Scientist: The target is the bacterial regulatory protein TetR: MNLMNSQKQSEPRERILEAADRLFYTEGVRATGTEKIMSVSEVAKATFYRHFPSKDDLVTAYLEYRDRSFFEYLDSPAPPEDIHEALARIERVVNRVDIIGCPFLRIASEYPDFDHPFHRIAVEHENKFLAYLINLLKPYAFDKKVVAAALLSVVDGGLTTRMLYGTSKEVPILSPAGAVLKSFQVARTQRRAG

The starting design is an 80-residue minibinder: MRRDDDDDDRRRRRRRFRRELREAAHDLSMKYNFVSRFYRDVIRKNDDPKAKEFATEELEELAKEFEKTMRFLERLLDRA

Structure prediction before any mutation:
Amino acid sequence: MNLMNSQKQSEPRERILEAADRLFYTEGVRATGTEKIMSVSEVAKATFYRHFPSKDDLVTAYLEYRDRSFFEYLDSPAPPEDIHEALARIERVVNRVDIIGCPFLRIASEYPDFDHPFHRIAVEHENKFLAYLINLLKPYAFDKKVVAAALLSVVDGGLTTRMLYGTSKEVPILSPAGAVLKSFQVARTQRRAG
Amino acid sequence: MRRDDDDDDRRRRRRRFRRELREAAHDLSMKYNFVSRFYRDVIRKNDDPKAKEFATEELEELAKEFEKTMRFLERLLDRA
């Protein structure tokens, strides 16, 4: 299949989600009303609410789409064989031309109440990503939770840098994440002896 | 004065072109995600090893085409 020759799906639900993905990601959820999404997606009000009974349902679908797409991309065409391959794929995602930061960190900032459902969805995404990293660290002897949290910080920091500078700044992930891994692998005695 | 207006027009056209490239990249990503999900569903749900192998190979080709096109858009953005 050639993606450049693929016909765009014109189903109303897909048009609504496509418009929402574009607008929520670039302009923010709070700033984007359903009327604007209806206009951009070219769907009637009745059709919109048949597919998404509320704005909250659409925001939830948007976040689910981004979450699933992220992990599917990292596992494409098959799960990475080790942490270094995963980090290389993550670096590619962070620097893709269509990626200007993390949608989950953004939604958490728009909804800072820890009990808000959208904030909880962002936390769930980050916890899934943490678990993904822990799983890839299974072959290592160090404290996998501590190291995975450090790697997550590198990735989230890179995404935040990407949000600030857009496509004008390529963000390293693999190199600083590699330094973190090396630091935890090398015993101080071995490091001083080497 | 006219040269200042021409420079402003050139800058506005460049900004619009860069925005259109990012929008095209968003559209491409969404198409890729929908199609790749179809192939992933075939791999997960089908019991035939040959069907799984075929879908895996198609997913690999799709991923290569996606990356090639995304890098092409990135090069256009760098030249704009």

Where do they meet?

Colleague: The binder's first helix lies along the target's Glu14 to Arg22 and Tyr65 to Ser76. Its second helix reaches the target's Tyr73, Arg92 and the loop from Arg96 to Asp98. These structures, and every verdict on binding, are computed rather than measured. Each mutant is compared with the baseline, the best design so far.

Scientist: Is the binder edit M30F bad news for binding?

Colleague: No, it's predicted to be good news. The binder's Met30 rests against the target's Leu17, Glu18, Asp21 and Tyr65. Phenylalanine keeps these neighbours and also reaches Glu14, so its broad ring probably covers the patch more fully. Although the binder's Arg40 loses a hydrogen bond to the backbone of the target's Asp75, M30F enters the baseline.

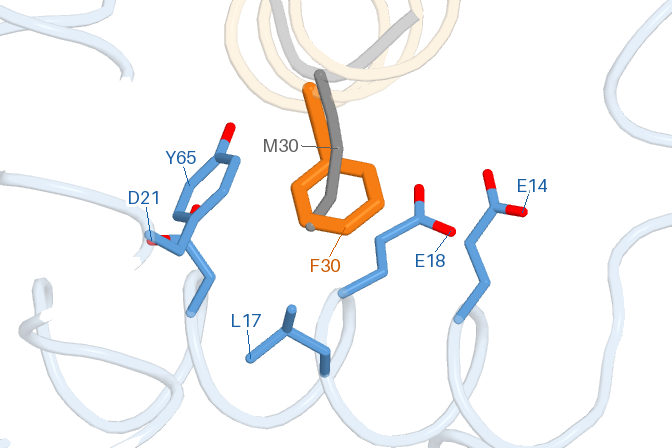
M30F beside the target's Glu14, Leu17, Glu18, Asp21 and Tyr65, with the old side chain gray, the new one orange and target residues blue. Throughout, dashed lines are the polar contacts of just the one model drawn; the description keeps to bonds found in a majority of the models.

Scientist: How does N33G with E65D affect recognition of the target?

Colleague: Predicted recognition suffers badly, and the mutant has no reliable placement. The binder's Asn33 hydrogen-bonds to the target's Tyr65 and touches Ser69, while binder Glu65 has no lasting contact. Glycine removes that side chain and tends to loosen helices, making it the likelier culprit, though the edits aren't separated.

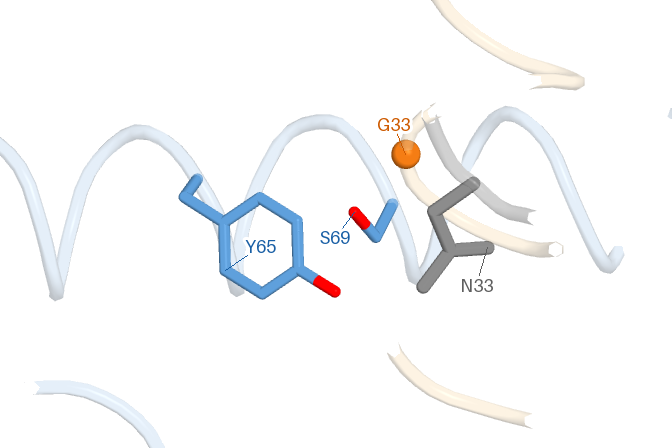
N33G laid onto the earlier design's pose, near the target's Tyr65 and Ser69.

Scientist: What does E74R do to the bound state?

Colleague: The modelled bound state is greatly destabilised, leaving its geometry uncertain. The binder's Glu74 forms a salt bridge with the target's Arg92 and a hydrogen bond to the Val97 backbone. Arginine presumably replaces that attraction with repulsion.

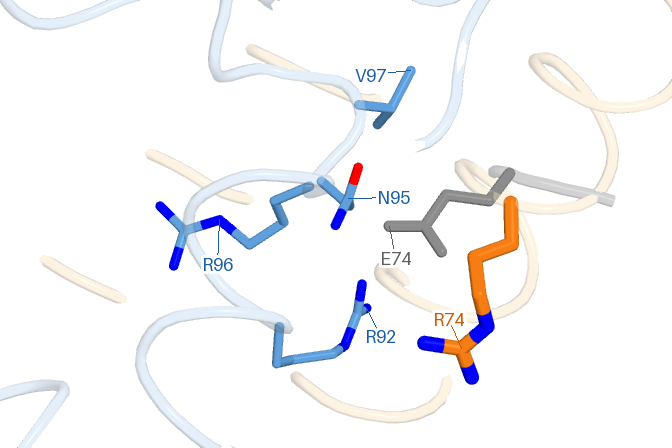
E74R laid onto the earlier design's pose, near the target's Arg92, Asn95, Arg96 and Val97.

Scientist: How does predicted affinity change with K31Y and Y32L?

Colleague: Predicted affinity falls steeply, with no dependable binding arrangement. The binder's Lys31 touches the target's Gln7 and pairs with Glu18, whereas binder Tyr32 only grazes the target's Leu3 and Ser76. Losing a positive charge beside an acidic patch could explain it, but either edit may contribute.

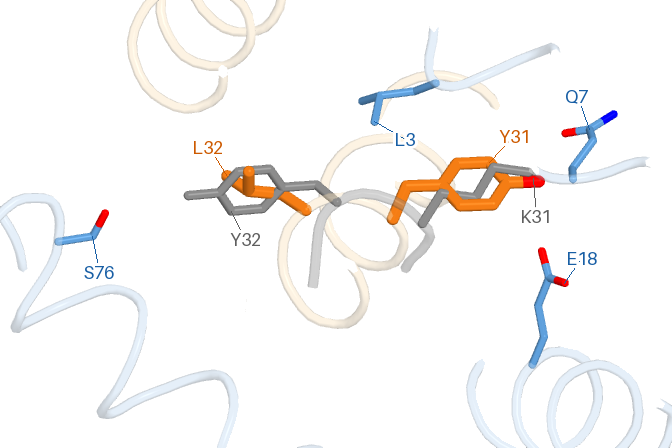
K31Y and Y32L laid onto the earlier design's pose, near the target's Leu3, Gln7, Glu18 and Ser76.

Scientist: Which binds more tightly, the mutant with R22I and M70W or the baseline?

Colleague: The baseline, by a wide predicted margin, and the mutant's position is unresolved. The binder's Arg22 only skims the target's Val97, Ile100 and Thr167, while binder Met70 sits against the target's Arg96 and Asp98. Tryptophan may be too bulky for that loop, though R22I could share the blame.

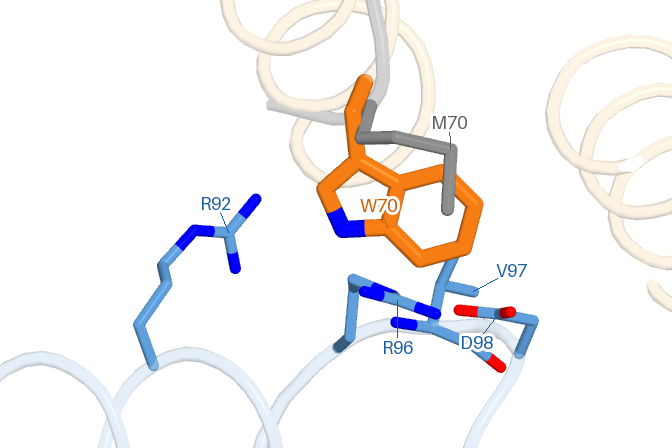
M70W laid onto the earlier design's pose, near the target's Arg92, Arg96, Val97 and Asp98.

Scientist: Do M70Q and L77I make a better or a worse binder?

Colleague: Neither; it stays comparable in the predictions. The binder's Gln70 meets the same loop more lightly than methionine, and Ile77 trades the target's Thr167 for Val97. Binder Arg22 and Ala25 also settle against Val97, while binder Glu74 loses its hydrogen bond there. Gains may offset losses, and a slim, flexible side chain seems tolerable at position 70. The baseline stays.

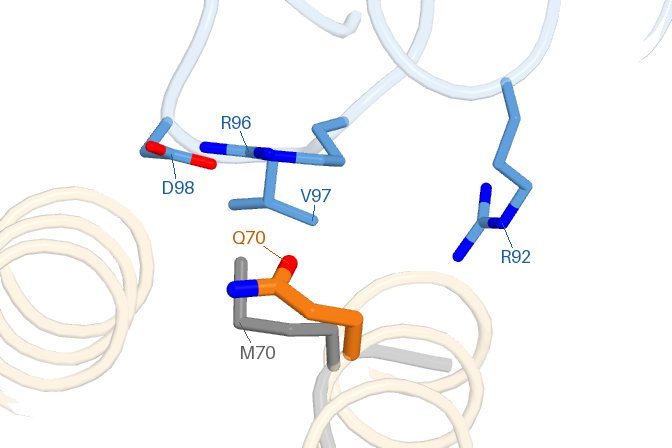
M70Q beside the target's Arg92, Arg96, Val97 and Asp98.

Scientist: Is D27E with L62F bad news?

Colleague: No, it's predicted to be neither good nor bad. The binder's Glu27, like the aspartate, leaves a negative charge near the target's Glu18, so any repulsion probably persists. Binder position 62 goes from brushing the target's Leu3 to leaning on Met1, with no evident benefit. Neither edit is kept.

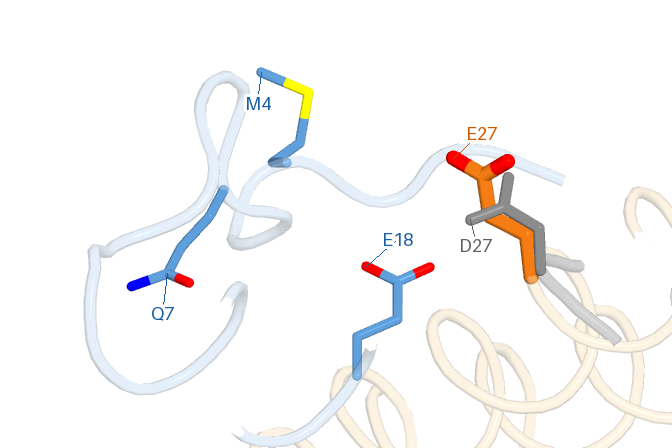
D27E near the target's Met4, Gln7 and Glu18.

Scientist: What happens to recognition with F30S and E65L?

Colleague: Recognition suffers in the predictions. The binder's Ser30 loses the ring's contacts with the target's Glu14 and Leu17, and only grazes Glu18, Asp21 and Tyr65. Binder position 65 has no consistent contact before or after, so the uncovered patch is the likelier cause.

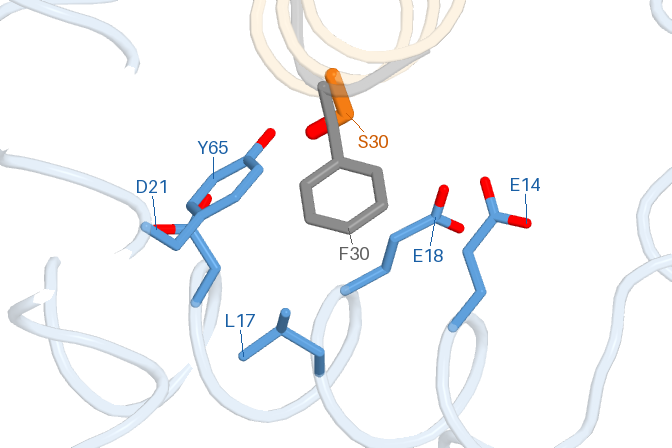
F30S beside the target's Glu14, Leu17, Glu18, Asp21 and Tyr65.

Scientist: How do R37E and E74T affect the bound state?

Colleague: It is predicted to be destabilised. The binder's Arg37 sits near the target's like-charged Arg68, but pairs with Glu72 and hydrogen-bonds to Ser69. Glutamate pairs with Arg68 instead, faces repulsion from Glu72 and loses the Ser69 bond. Meanwhile, binder Thr74 gives up the links to the target's Arg92 and Val97 backbone. Either edit could be costly.

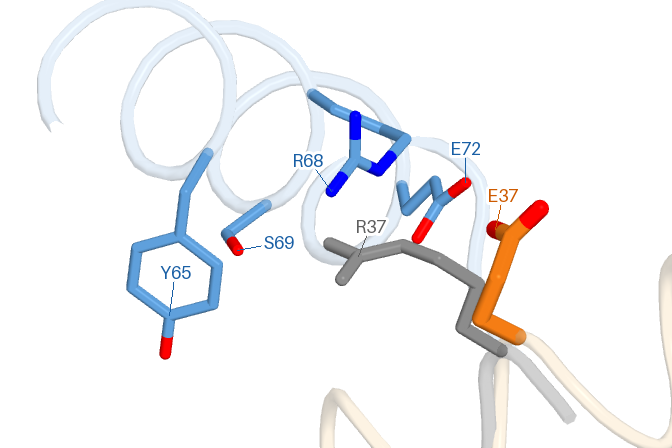
R37E beside the target's Tyr65, Arg68, Ser69 and Glu72.

Scientist: Describe the change in predicted affinity from A25K.

Colleague: Predicted affinity falls sharply, and no trustworthy complex emerges. The binder's Ala25 lies just within reach of the target's Val97 and Asp98. Lysine might seem a natural partner for aspartate, but there may be no room for its long side chain.

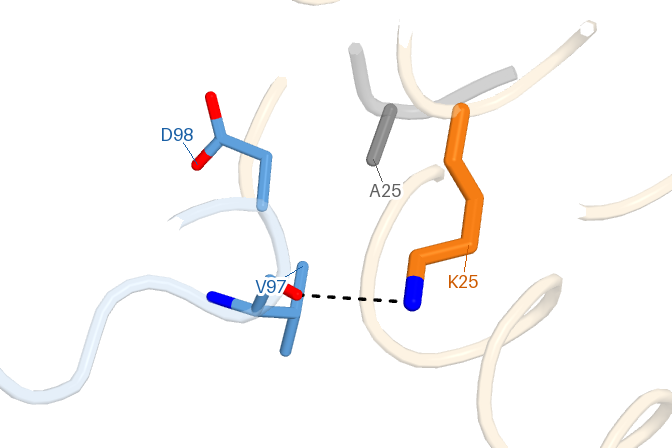
A25K laid onto the earlier design's pose, near the target's Val97 and Asp98.

Scientist: Compare H26F plus A63H with the baseline: which binds more tightly?

Colleague: The mutant is predicted to. The binder's His26 hydrogen-bonds to the target's Asp21 and touches Arg22; phenylalanine lies against Tyr25 and Thr26 instead. Binder Ala63 scarcely reaches the target's Ser76, whereas histidine meets Tyr73, Ser76 and Pro77. Binder Arg40 also gains hydrogen bonds to the target's Ser76 and Asp75 backbone. Both rings plausibly add buried surface, so the credit can't be divided. Both join the baseline.

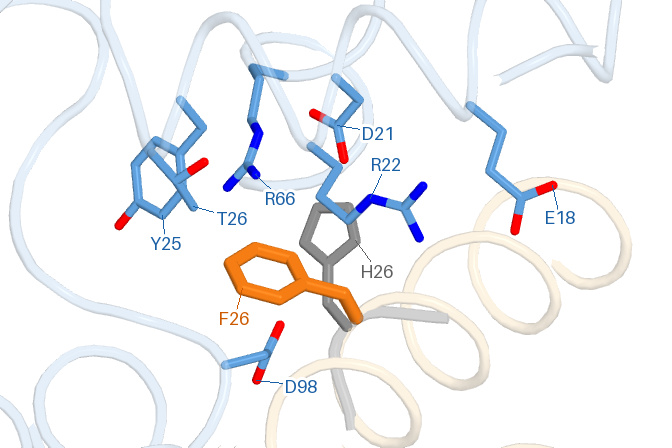
H26F with the target's Glu18, Asp21, Arg22, Tyr25, Thr26, Arg66 and Asp98.

Scientist: Is the binder better or worse with D27H and R37H?

Colleague: Better, according to the predictions. The binder's His27 hydrogen-bonds to the target's Glu18, where aspartate put like charges together. Binder His37 replaces the arginine beside the target's Arg68, nestles against Tyr65 and Arg68, and hydrogen-bonds to Ser69. Binder Lys31 also gains links to the target's Ser10 and Glu14, and binder Tyr32 reaches Tyr73. Mostly neutral histidines probably ease repulsion at both spots, though neither is tested alone. The pair is carried forward.

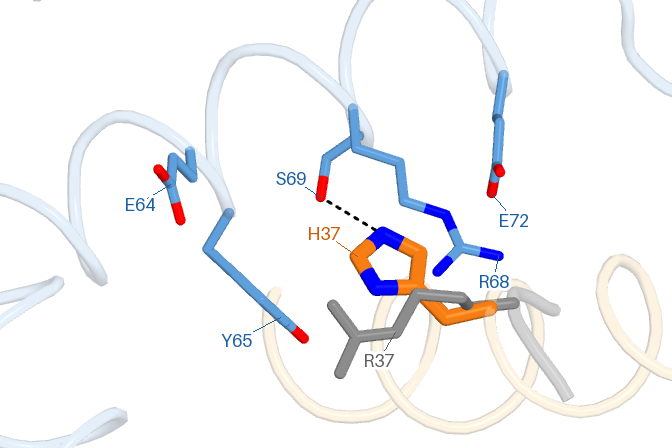
R37H beside the target's Glu64, Tyr65, Arg68, Ser69 and Glu72.

Scientist: Is R40H with F66Y bad news for binding?

Colleague: No, the prediction is neither good nor bad. The binder's His40 keeps arginine's hydrogen bonds to the target's Ser76 and Glu72 backbone, but loses the one to Asp75. Binder Tyr66 keeps phenylalanine's contacts with the target's Tyr73 and Arg96 and adds a hydrogen bond to Arg96, while binder Ser29 loses its own. The baseline stands.

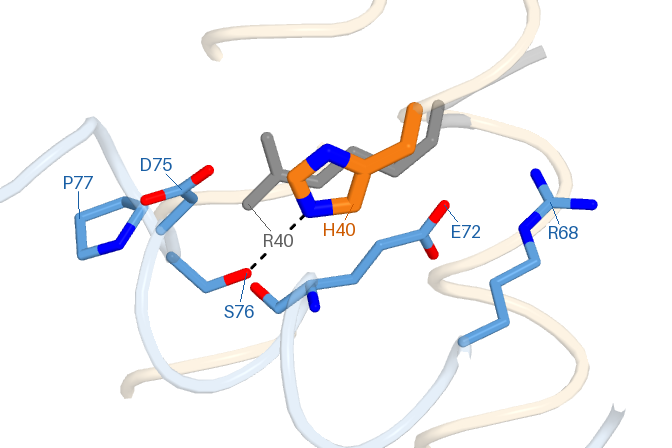
R40H beside the target's Arg68, Glu72, Asp75, Ser76 and Pro77.

Scientist: How does V35Q with F66Y affect recognition?

Colleague: Predicted recognition looks essentially the same. Binder position 35 has no persistent target contact with either side chain. The binder's Tyr66 again bonds to the target's Arg96 as binder Ser29 lets go, which suggests the hydroxyl merely trades one hydrogen bond for another. Neither edit is retained.

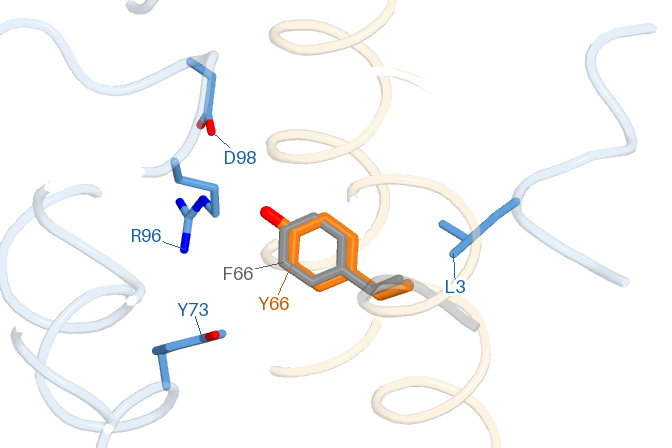
F66Y with the target's Leu3, Tyr73, Arg96 and Asp98.

Scientist: What is the impact of R40H with A80V on the bound state?

Colleague: The modelled bound state is about unaltered. The binder's His40 still touches the target's Glu72 and Asp75, without the hydrogen bond to Asp75. Position 80, at the binder's tip, engages the target consistently as neither alanine nor valine. The baseline is unchanged.

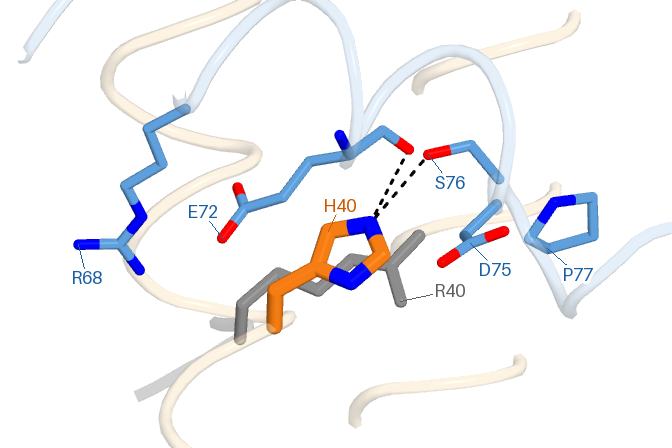
R40H near the target's Arg68, Glu72, Asp75, Ser76 and Pro77.

Scientist: What do S36K and R44Y do to predicted affinity?

Colleague: Predicted affinity falls. The binder's Ser36 only brushes the target's Glu72, while lysine hydrogen-bonds to its backbone and to Ser76. Binder Arg40 gains a salt bridge with Glu72 but loses its bonds to the target's backbone, so lysine may be displacing it. Binder Tyr44 removes a positive charge near the target's Arg68 but makes no lasting contact. The edits' shares of the loss are unclear.

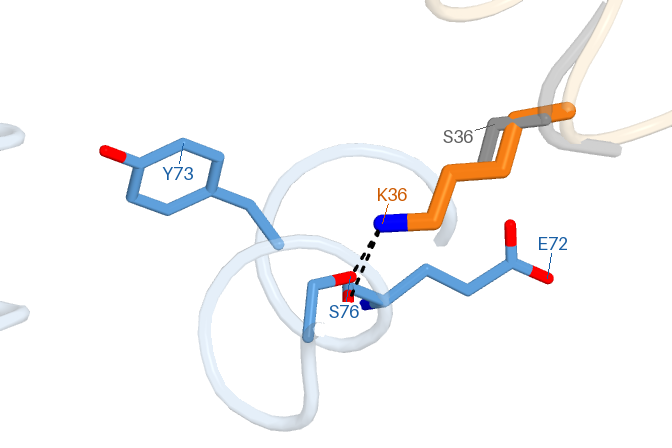
S36K beside the target's Glu72, Tyr73 and Ser76.

Scientist: Which binds more tightly, R40H alone or the baseline?

Colleague: Neither; they look equivalent in the predictions. The binder's His40 preserves arginine's contacts except the hydrogen bond to the target's Asp75 backbone, so that bond appears dispensable. Arg40 stays.

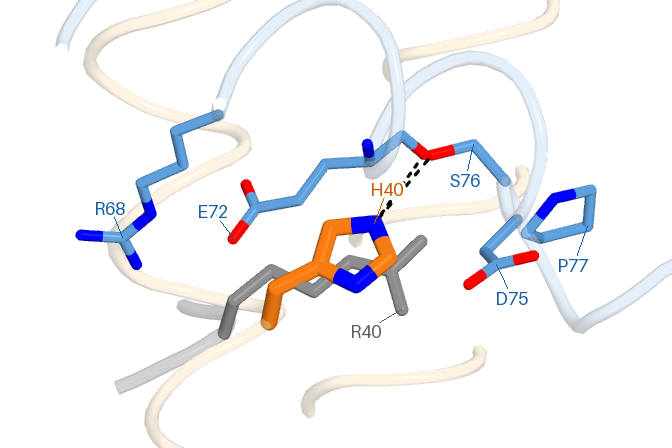
R40H with the target's Arg68, Glu72, Asp75, Ser76 and Pro77.

Scientist: Which design comes out best overall?

Colleague: The one carrying H26F, D27H, M30F, R37H and A63H, which has a confidently modelled interface and is predicted to bind far better than the start: MRRDDDDDDRRRRRRRFRRELREAAFHLSFKYNFVSHFYRDVIRKNDDPKAKEFATEELEELHKEFEKTMRFLERLLDRA

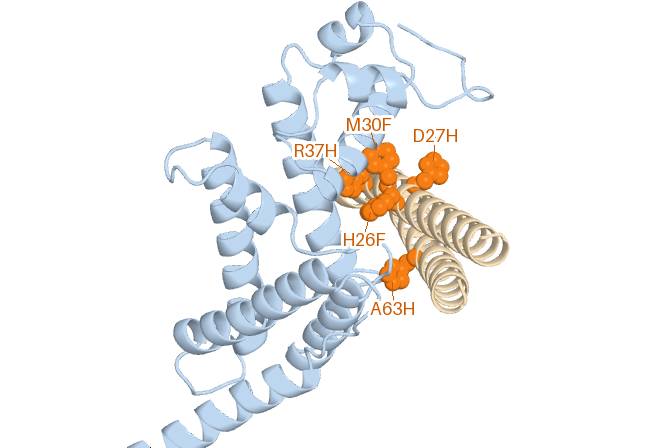
The final complex, with the target pale blue, the binder pale orange and side chains that differ from the start as orange spheres.

Scientist: So what does this target want from a binder?

Colleague: The predictions favor an aromatic ring at binder position 30, covering the target's Leu17 and Tyr65. With credit shared within each pair, they also favor Phe26 and His63 against the target's Tyr25 and Tyr73, and histidines at 27 and 37 beside the target's Glu18 and Arg68.

They support keeping the binder's Glu74 opposite the target's Arg92 and, less certainly, binder Lys31 by the acidic patch and Asn33 against the target's Tyr65. Binder position 40 accepts arginine or histidine, and 66 appears to accept phenylalanine or tyrosine.

They disfavor a positive charge at binder position 74 and lysine in place of the small Ala25. Paired edits also warn against a small side chain at 30, glycine at 33, a bulky ring at 70, and a lysine at 36 that competes for its neighbour's hydrogen bonds.